The target was a DUF4298 domain-containing protein from Peptostreptococcus russellii.

Target sequence: MKIRNEKYEEQLARVIHMEEICDRVIEALLSKEDVYKNLKILKSQIQELKAYYEGPDWLEDFDADRRELFPKDLKRGILAEDTLYNLLYDVDKVLRIKGK

Starting nanobody, numbered sequentially along the chain: QVQLQESGGGLVQPGGSLRLSCAASGSDSIPKYTGWYRQDPGKGRELVALIFKRGTTRYAGSVKGRFTISRDNAKNTVYLEMSSLKPEDTAVYYCNAEYLISPSISEDFWGQGTQVTVSS

The predicted pose of the binder on its target:
Amino acid sequence: MKIRNEKYEEQLARVIHMEEICDRVIEALLSKEDVYKNLKILKSQIQELKAYYEGPDWLEDFDADRRELFPKDLKRGILAEDTLYNLLYDVDKVLRIKGK
Amino acid sequence: QVQLQESGGGLVQPGGSLRLSCAASGSDSIPKYTGWYRQDPGKGRELVALIFKRGTTRYAGSVKGRFTISRDNAKNTVYLEMSSLKPEDTAVYYCNAEYLISPSISEDFWGQGTQVTVSS
């Protein structure tokens, strides 16, 4: 089926990219010092991740994952309900409290 | 056994509104998520709206701002409020829900579908 080649490659690349951003944000949240500073360095990437999660692309990738279209060994924890919701909630807590 | 029943489809003019219902029976639990899919003849199913057990909602770009998904836990019913309907919204709409049936096992359930026709 030729229909899925370009869309599949776009979705795969997007998930890989967003997983990398997610990992960087997690590392920043787990740092013992300067969490706020580390998150500020990632501001544009956090905004990109938030736009992904809150926009249509996340839902398309979620659906593709449900249909088992991605490689079975793909890191795709960001497509679970809780991962990005909880991550972005934790980011917002730090940035709101510390950024006053 | 969980059963999902859609209702509320019909014929409507462009710019009109419809409310679809997906009533669940056979379980007293809230599903992990409920989604509305639509299917044009000759095409695959498109996921247009999703509501998680926690209440978080997500929408496809084609319907964002026009469709609203919501849940009434007392009635075990999920709704899709559709407004500003366009001819391209014409499809059979299916609800789908994933229930946790044991601590480590979940199952997907599908309704039979309800036809929405938007015609000038």

All structures and binding effects described here were predicted by computation, and none was measured.

## Variant 1: F52→R, N96→D

Mutating the starting nanobody, the first reference, with F52→R and N96→D gave a large predicted loss. In CDR2, F52 had rested against target W58, F62 and E81, while N96 in CDR3 had hydrogen-bonded to target R66. The variant could not be placed reliably, and this pairing could not show which mutation was responsible.

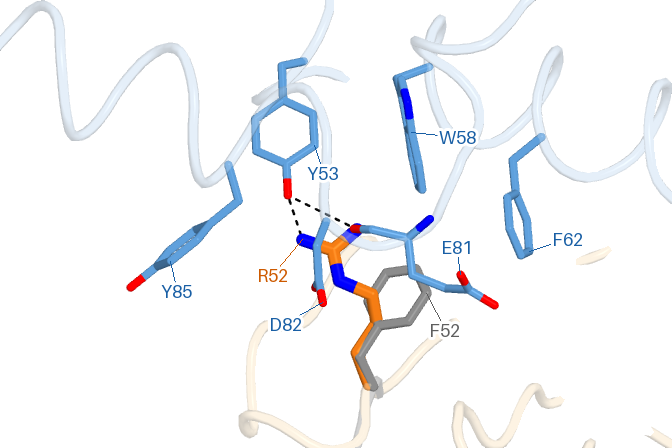
F52→R near target W58, F62 and E81, with the old side chain gray, the new one orange and target residues blue. The close-ups each come from a single predicted structure, whose polar contacts are dashed; a bond that most other predictions lack is treated as absent in the text.

## Variant 2: R58→Y

R58→Y in CDR2 was computed to be strongly unfavorable. The arginine had hydrogen-bonded to the backbone and side chain of target Y53 and lain against target Y53, W58 and L59. No dependable complex emerged with tyrosine, whose rigid ring may have been unable to follow the same path.

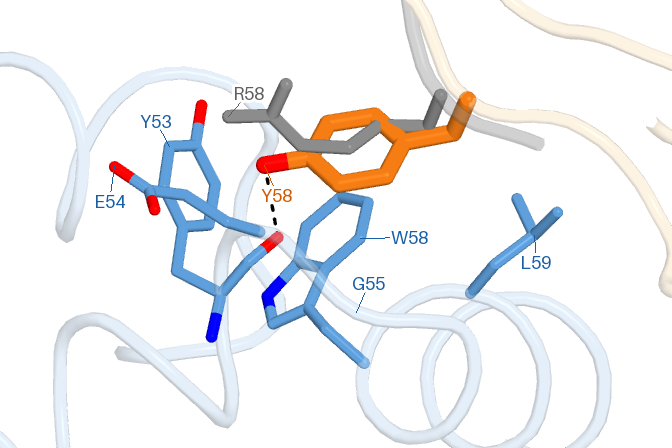
R58→Y beside target Y53, W58 and L59.

## Variant 3: R58→M

With R58→M, the nanobody was less likely to bind, by the model. Methionine kept the packing against target Y53, W58 and L59 but lost the hydrogen bonds to Y53, suggesting that a flexible nonpolar chain did only part of arginine's job.

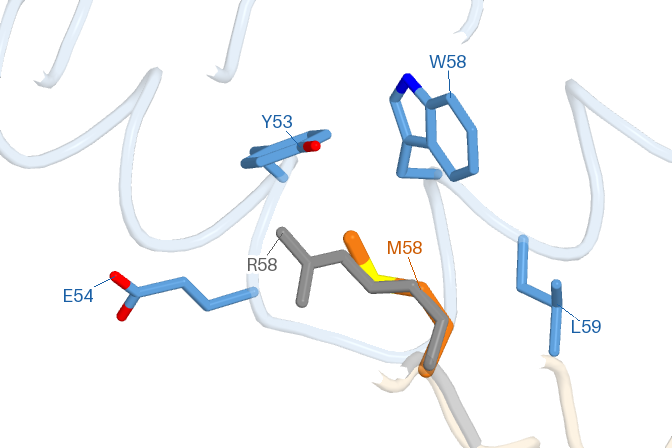
R58→M among target Y53, E54, W58 and L59.

## Variant 4: Y33→K

Y33→K in CDR1 produced a poorer predicted binder. Tyrosine had leaned on target F62 and R66 and hydrogen-bonded to R66. Lysine still touched both, but brought a positive charge close to the arginine, probably causing repulsion. Framework Y37 also lost its hydrogen bond to target D63.

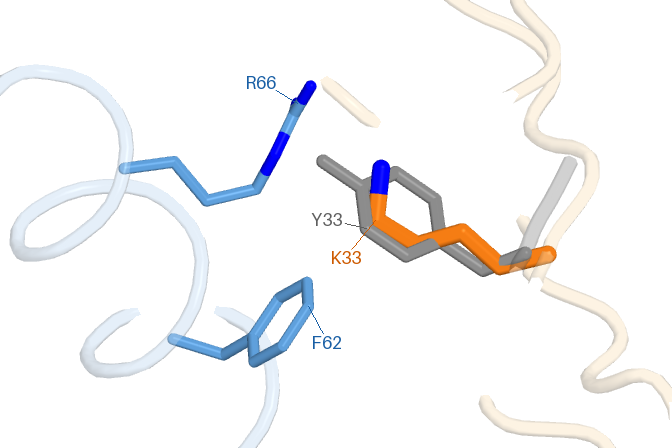
Y33→K next to target F62 and R66.

## Variant 5: R54→P

R54→P in CDR2 brought a large predicted loss. Arginine had formed a salt bridge with target D82, contacted Y85 and hydrogen-bonded to N86. The variant had no trustworthy placement. Proline lacks arginine's reach and polar tip, and may also have distorted the loop.

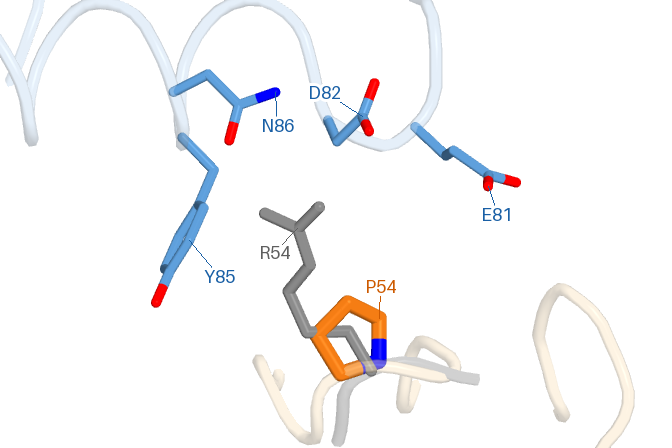
R54→P near target D82, Y85 and N86.

## Variant 6: F52→N, R54→I

Together, F52→N and R54→I made binding far less likely, by the model. They removed both the ring that met target W58, F62 and E81 and the arginine that reached D82, Y85 and N86. The complex was too uncertain to separate their effects.

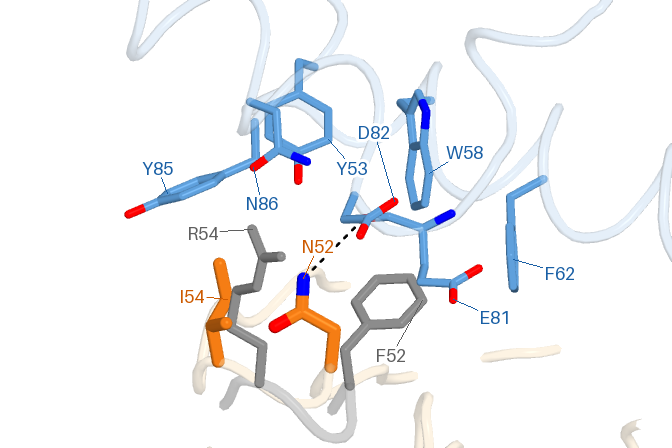
F52→N and R54→I with target W58, F62, E81, D82, Y85 and N86.

## Variant 7: R54→A

R54→A was computed to be unfavorable. Alanine only grazed target E81, giving up arginine's contacts with D82, Y85 and N86. The milder outcome than with proline suggested that the side chain mattered and that proline carried an additional backbone cost.

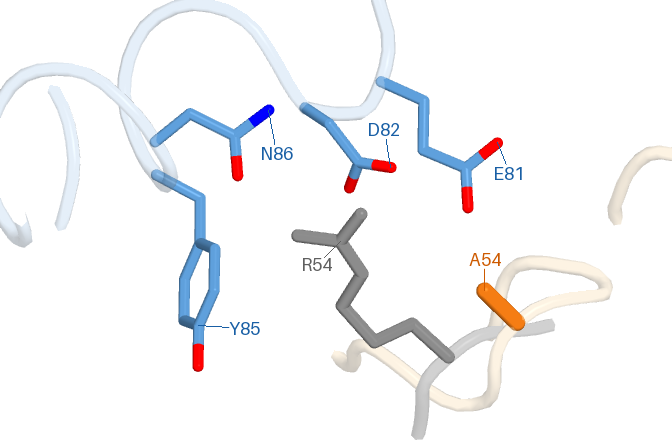
R54→A near target E81, D82, Y85 and N86.

## Variant 8: F52→R

On its own, F52→R made a much poorer predicted binder, with no reliable position on the target. It was therefore enough to cause a loss like that of variant 1, leaving the effect of N96→D unknown. Although target E81 was nearby, a long charged chain probably fitted badly beside the aromatic W58 and F62.

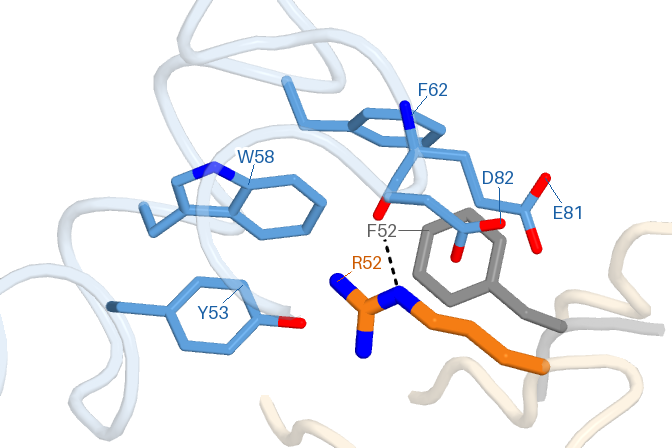
F52→R beside target W58, F62, E81 and D82.

## Variant 9: R58→N

The mutation R58→N was a predicted loss. Asparagine kept the hydrogen bond to the target Y53 backbone and the contacts with W58 and L59, but no longer packed against Y53 or bonded to its side chain. Taken with methionine, this suggested that the position needed both reach and a hydrogen-bond donor.

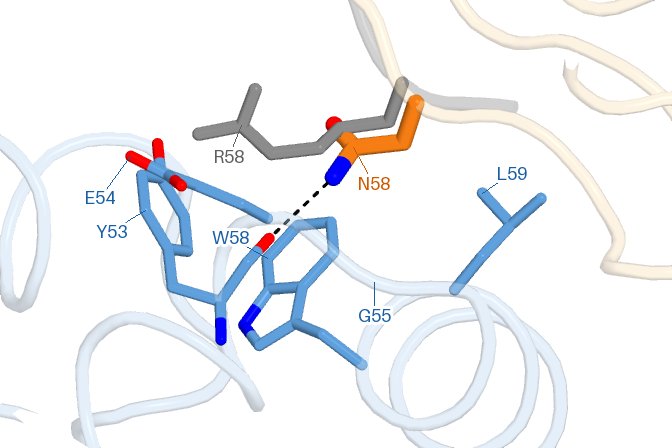
R58→N alongside target Y53, W58 and L59.

## Variant 10: Y33→W

Y33→W left predicted binding about the same and was not carried forward. Tryptophan still lay against target F62 and R66, without the hydrogen bond to R66. Aromatic packing appeared to matter more here than that bond.

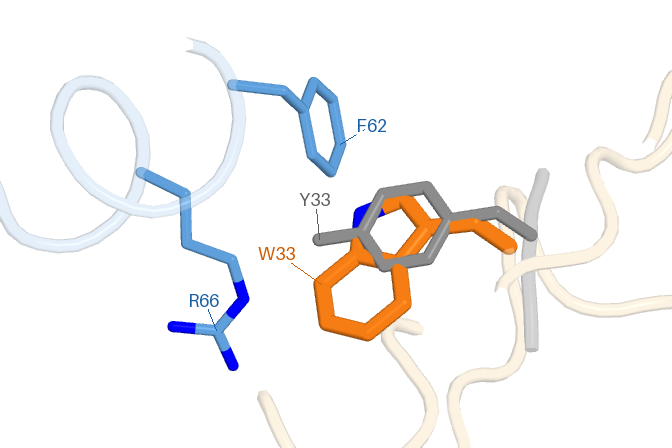
Y33→W against target F62 and R66.

## Variant 11: F52→V

F52→V was computed to be favorable and became the reference. Valine kept the contact with target E81 but no longer reached W58 or F62. Binder L50 now met target W58, while binder R58 lost its bond to the target Y53 side chain. A smaller nonpolar residue may have let CDR2 settle more comfortably, although the contacts alone did not explain the gain.

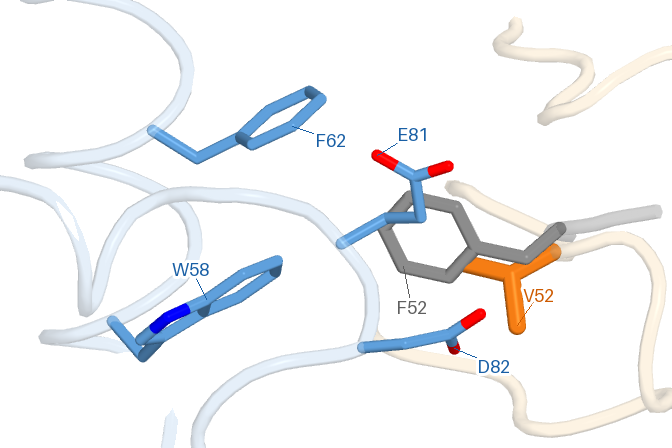
F52→V near target W58, F62, E81 and D82.

## Variant 12: Y59→V

By the model, Y59→V in CDR2 made the nanobody far less likely to bind. Tyrosine and valine both merely brushed target P56 and L59, so the contacts offered no explanation. The tyrosine may have supported the nanobody's own structure.

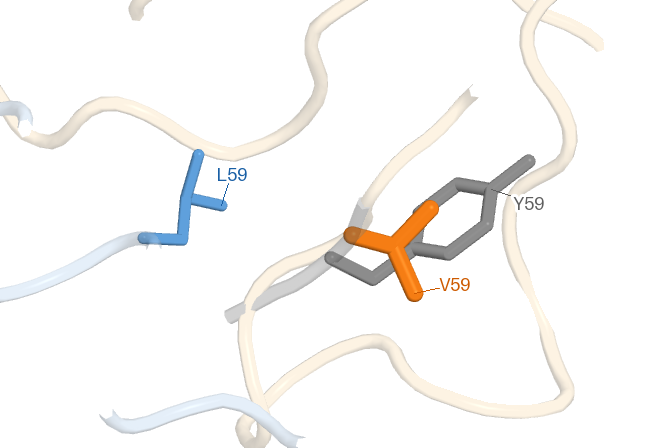
Binder Y59→V near target L59.

## Variant 13: Y33→I, R54→W

Combining Y33→I and R54→W gave a large predicted loss and no credible complex. Isoleucine removed the ring that met target F62 and R66, while tryptophan replaced the arginine that engaged D82, Y85 and N86. Either mutation, or both, could have been responsible.

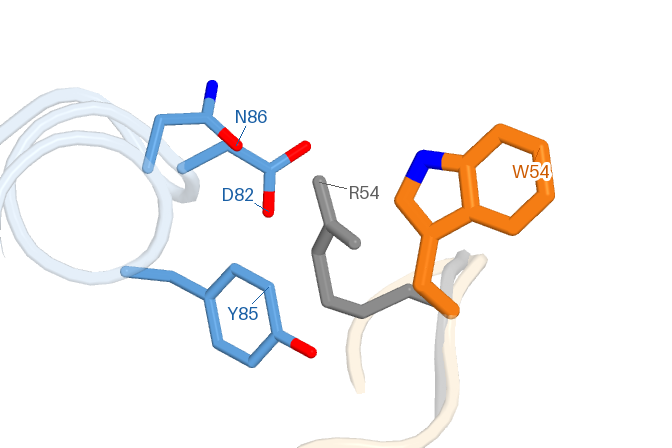
R54→W near target D82, Y85 and N86, with the variant laid onto the earlier design's pose.

## Variant 14: Y33→F

Y33→F yielded a better predicted binder, which became the reference with V52 retained. Phenylalanine stayed against target F62 and R66 and also contacted E81. The hydrogen bonds to R66 from binder positions 33 and 37 both disappeared. As with tryptophan, the ring seemed more important than the hydroxyl, and phenylalanine may have fitted more snugly.

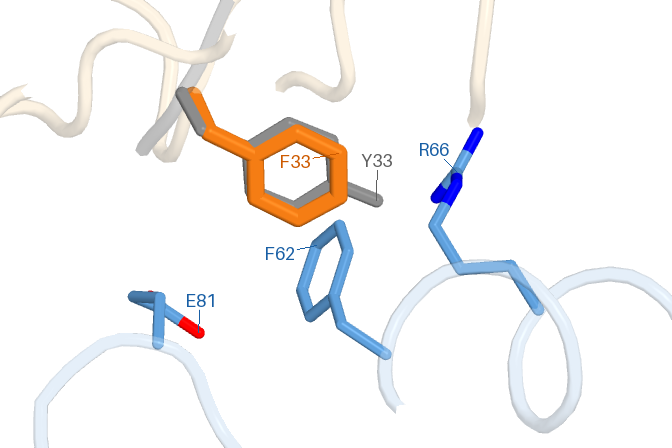
Y33→F with target F62, R66 and E81.

## Variant 15: V52→I, T56→P

The CDR2 pair V52→I and T56→P was a predicted gain, and both were carried into the new reference. Isoleucine kept valine's contact with target E81. Threonine had only skimmed target Y53 and Y85, whereas proline sat against Y85. Proline can stack on an aromatic ring and stiffen a loop, but neither mutation was tested alone, so neither could be credited.

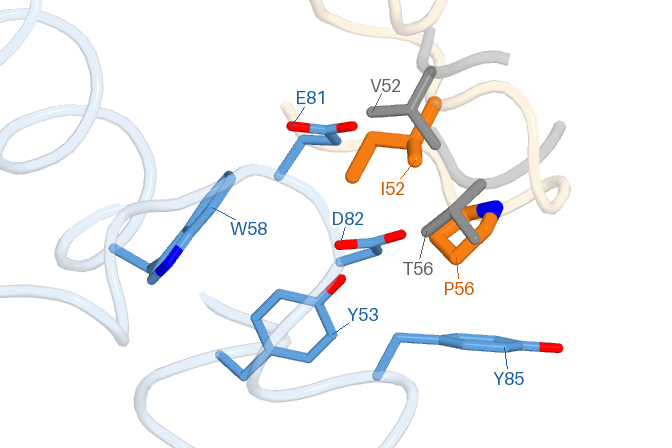
V52→I and T56→P near target Y53, E81 and Y85.

## Variant 16: L50→Y, Y59→S

L50→Y with Y59→S was computed to be strongly unfavorable, and the variant's placement was uncertain. In CDR2, L50 had nestled against target W58, L59 and F62, while Y59 lightly touched target P56 and L59. Tyrosine may have crowded the hydrophobic patch, but replacing binder Y59 had already been costly in variant 12 and might have sufficed here.

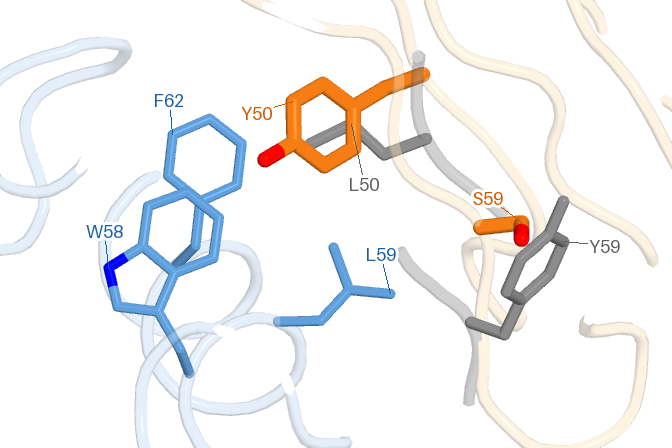
L50→Y and Y59→S near target W58, L59 and F62.

## Variant 17: I52→T, R58→M

With I52→T and R58→M, the nanobody was a much poorer predicted binder and lacked a convincing pose. I52 had contacted target E81, while R58 had bonded to the target Y53 backbone and lain along Y53, E54, W58 and L59. Methionine had been unfavorable in an earlier reference, and a polar residue at position 52 may have added to the cost.

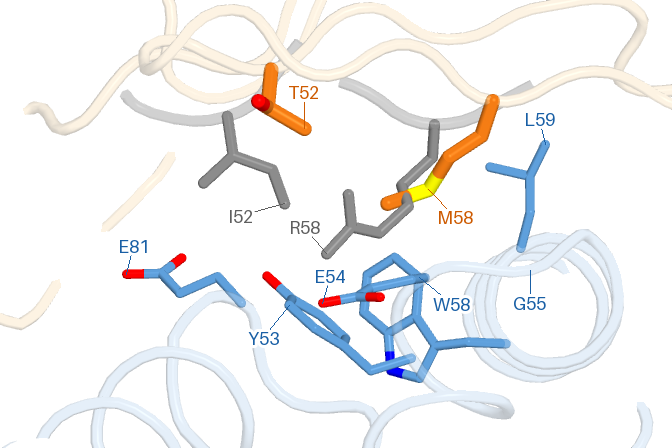
I52→T and R58→M with target Y53, E54, W58, L59 and E81.

## What the predictions favored

Variant 15 was the best overall. It carried Y33→F, F52→I and T56→P relative to the start and was a far better predicted binder, with a confidently modelled interface.

Final sequence: QVQLQESGGGLVQPGGSLRLSCAASGSDSIPKFTGWYRQDPGKGRELVALIIKRGPTRYAGSVKGRFTISRDNAKNTVYLEMSSLKPEDTAVYYCNAEYLISPSISEDFWGQGTQVTVSS

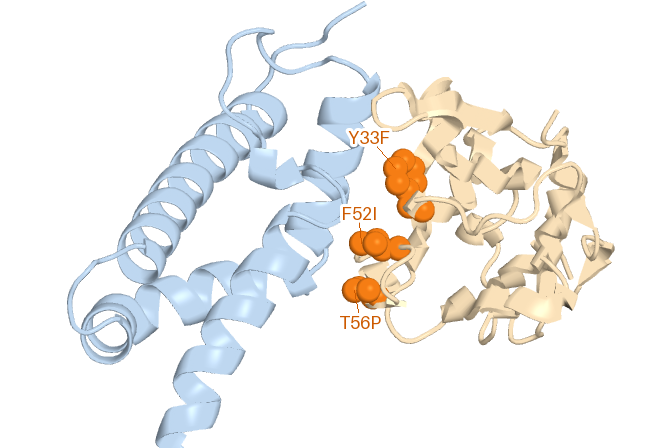
The final complex, with the target pale blue, the binder pale orange and the side chains that differ from the start as orange spheres.

The predictions favored nonpolar cover for the helical patch of target W58, L59 and F62, supplied by binder L47, L50 and F33. Position 33 suited an aromatic ring, preferably phenylalanine. Position 52 suited a branched aliphatic residue against target E81, with isoleucine there accompanying proline at 56 against target Y85.

Around that patch, the model preferred long side chains that could both pack and hydrogen-bond. Binder R58 reached the target Y53 backbone, and binder R54 met target Y85 and N86, although its earlier salt bridge to D82 was absent from the final model. Binder E98 and D108 formed salt bridges with target R66, and binder R45 made a backbone hydrogen bond with target R67, but these positions were never varied.

The predictions argued against lysine at binder position 33 near target R66, arginine at 52, and replacing R54, R58 or the lightly contacting Y59. Polar residues at 52 and a bulky ring at 50 also looked risky, though they were tested only alongside other mutations.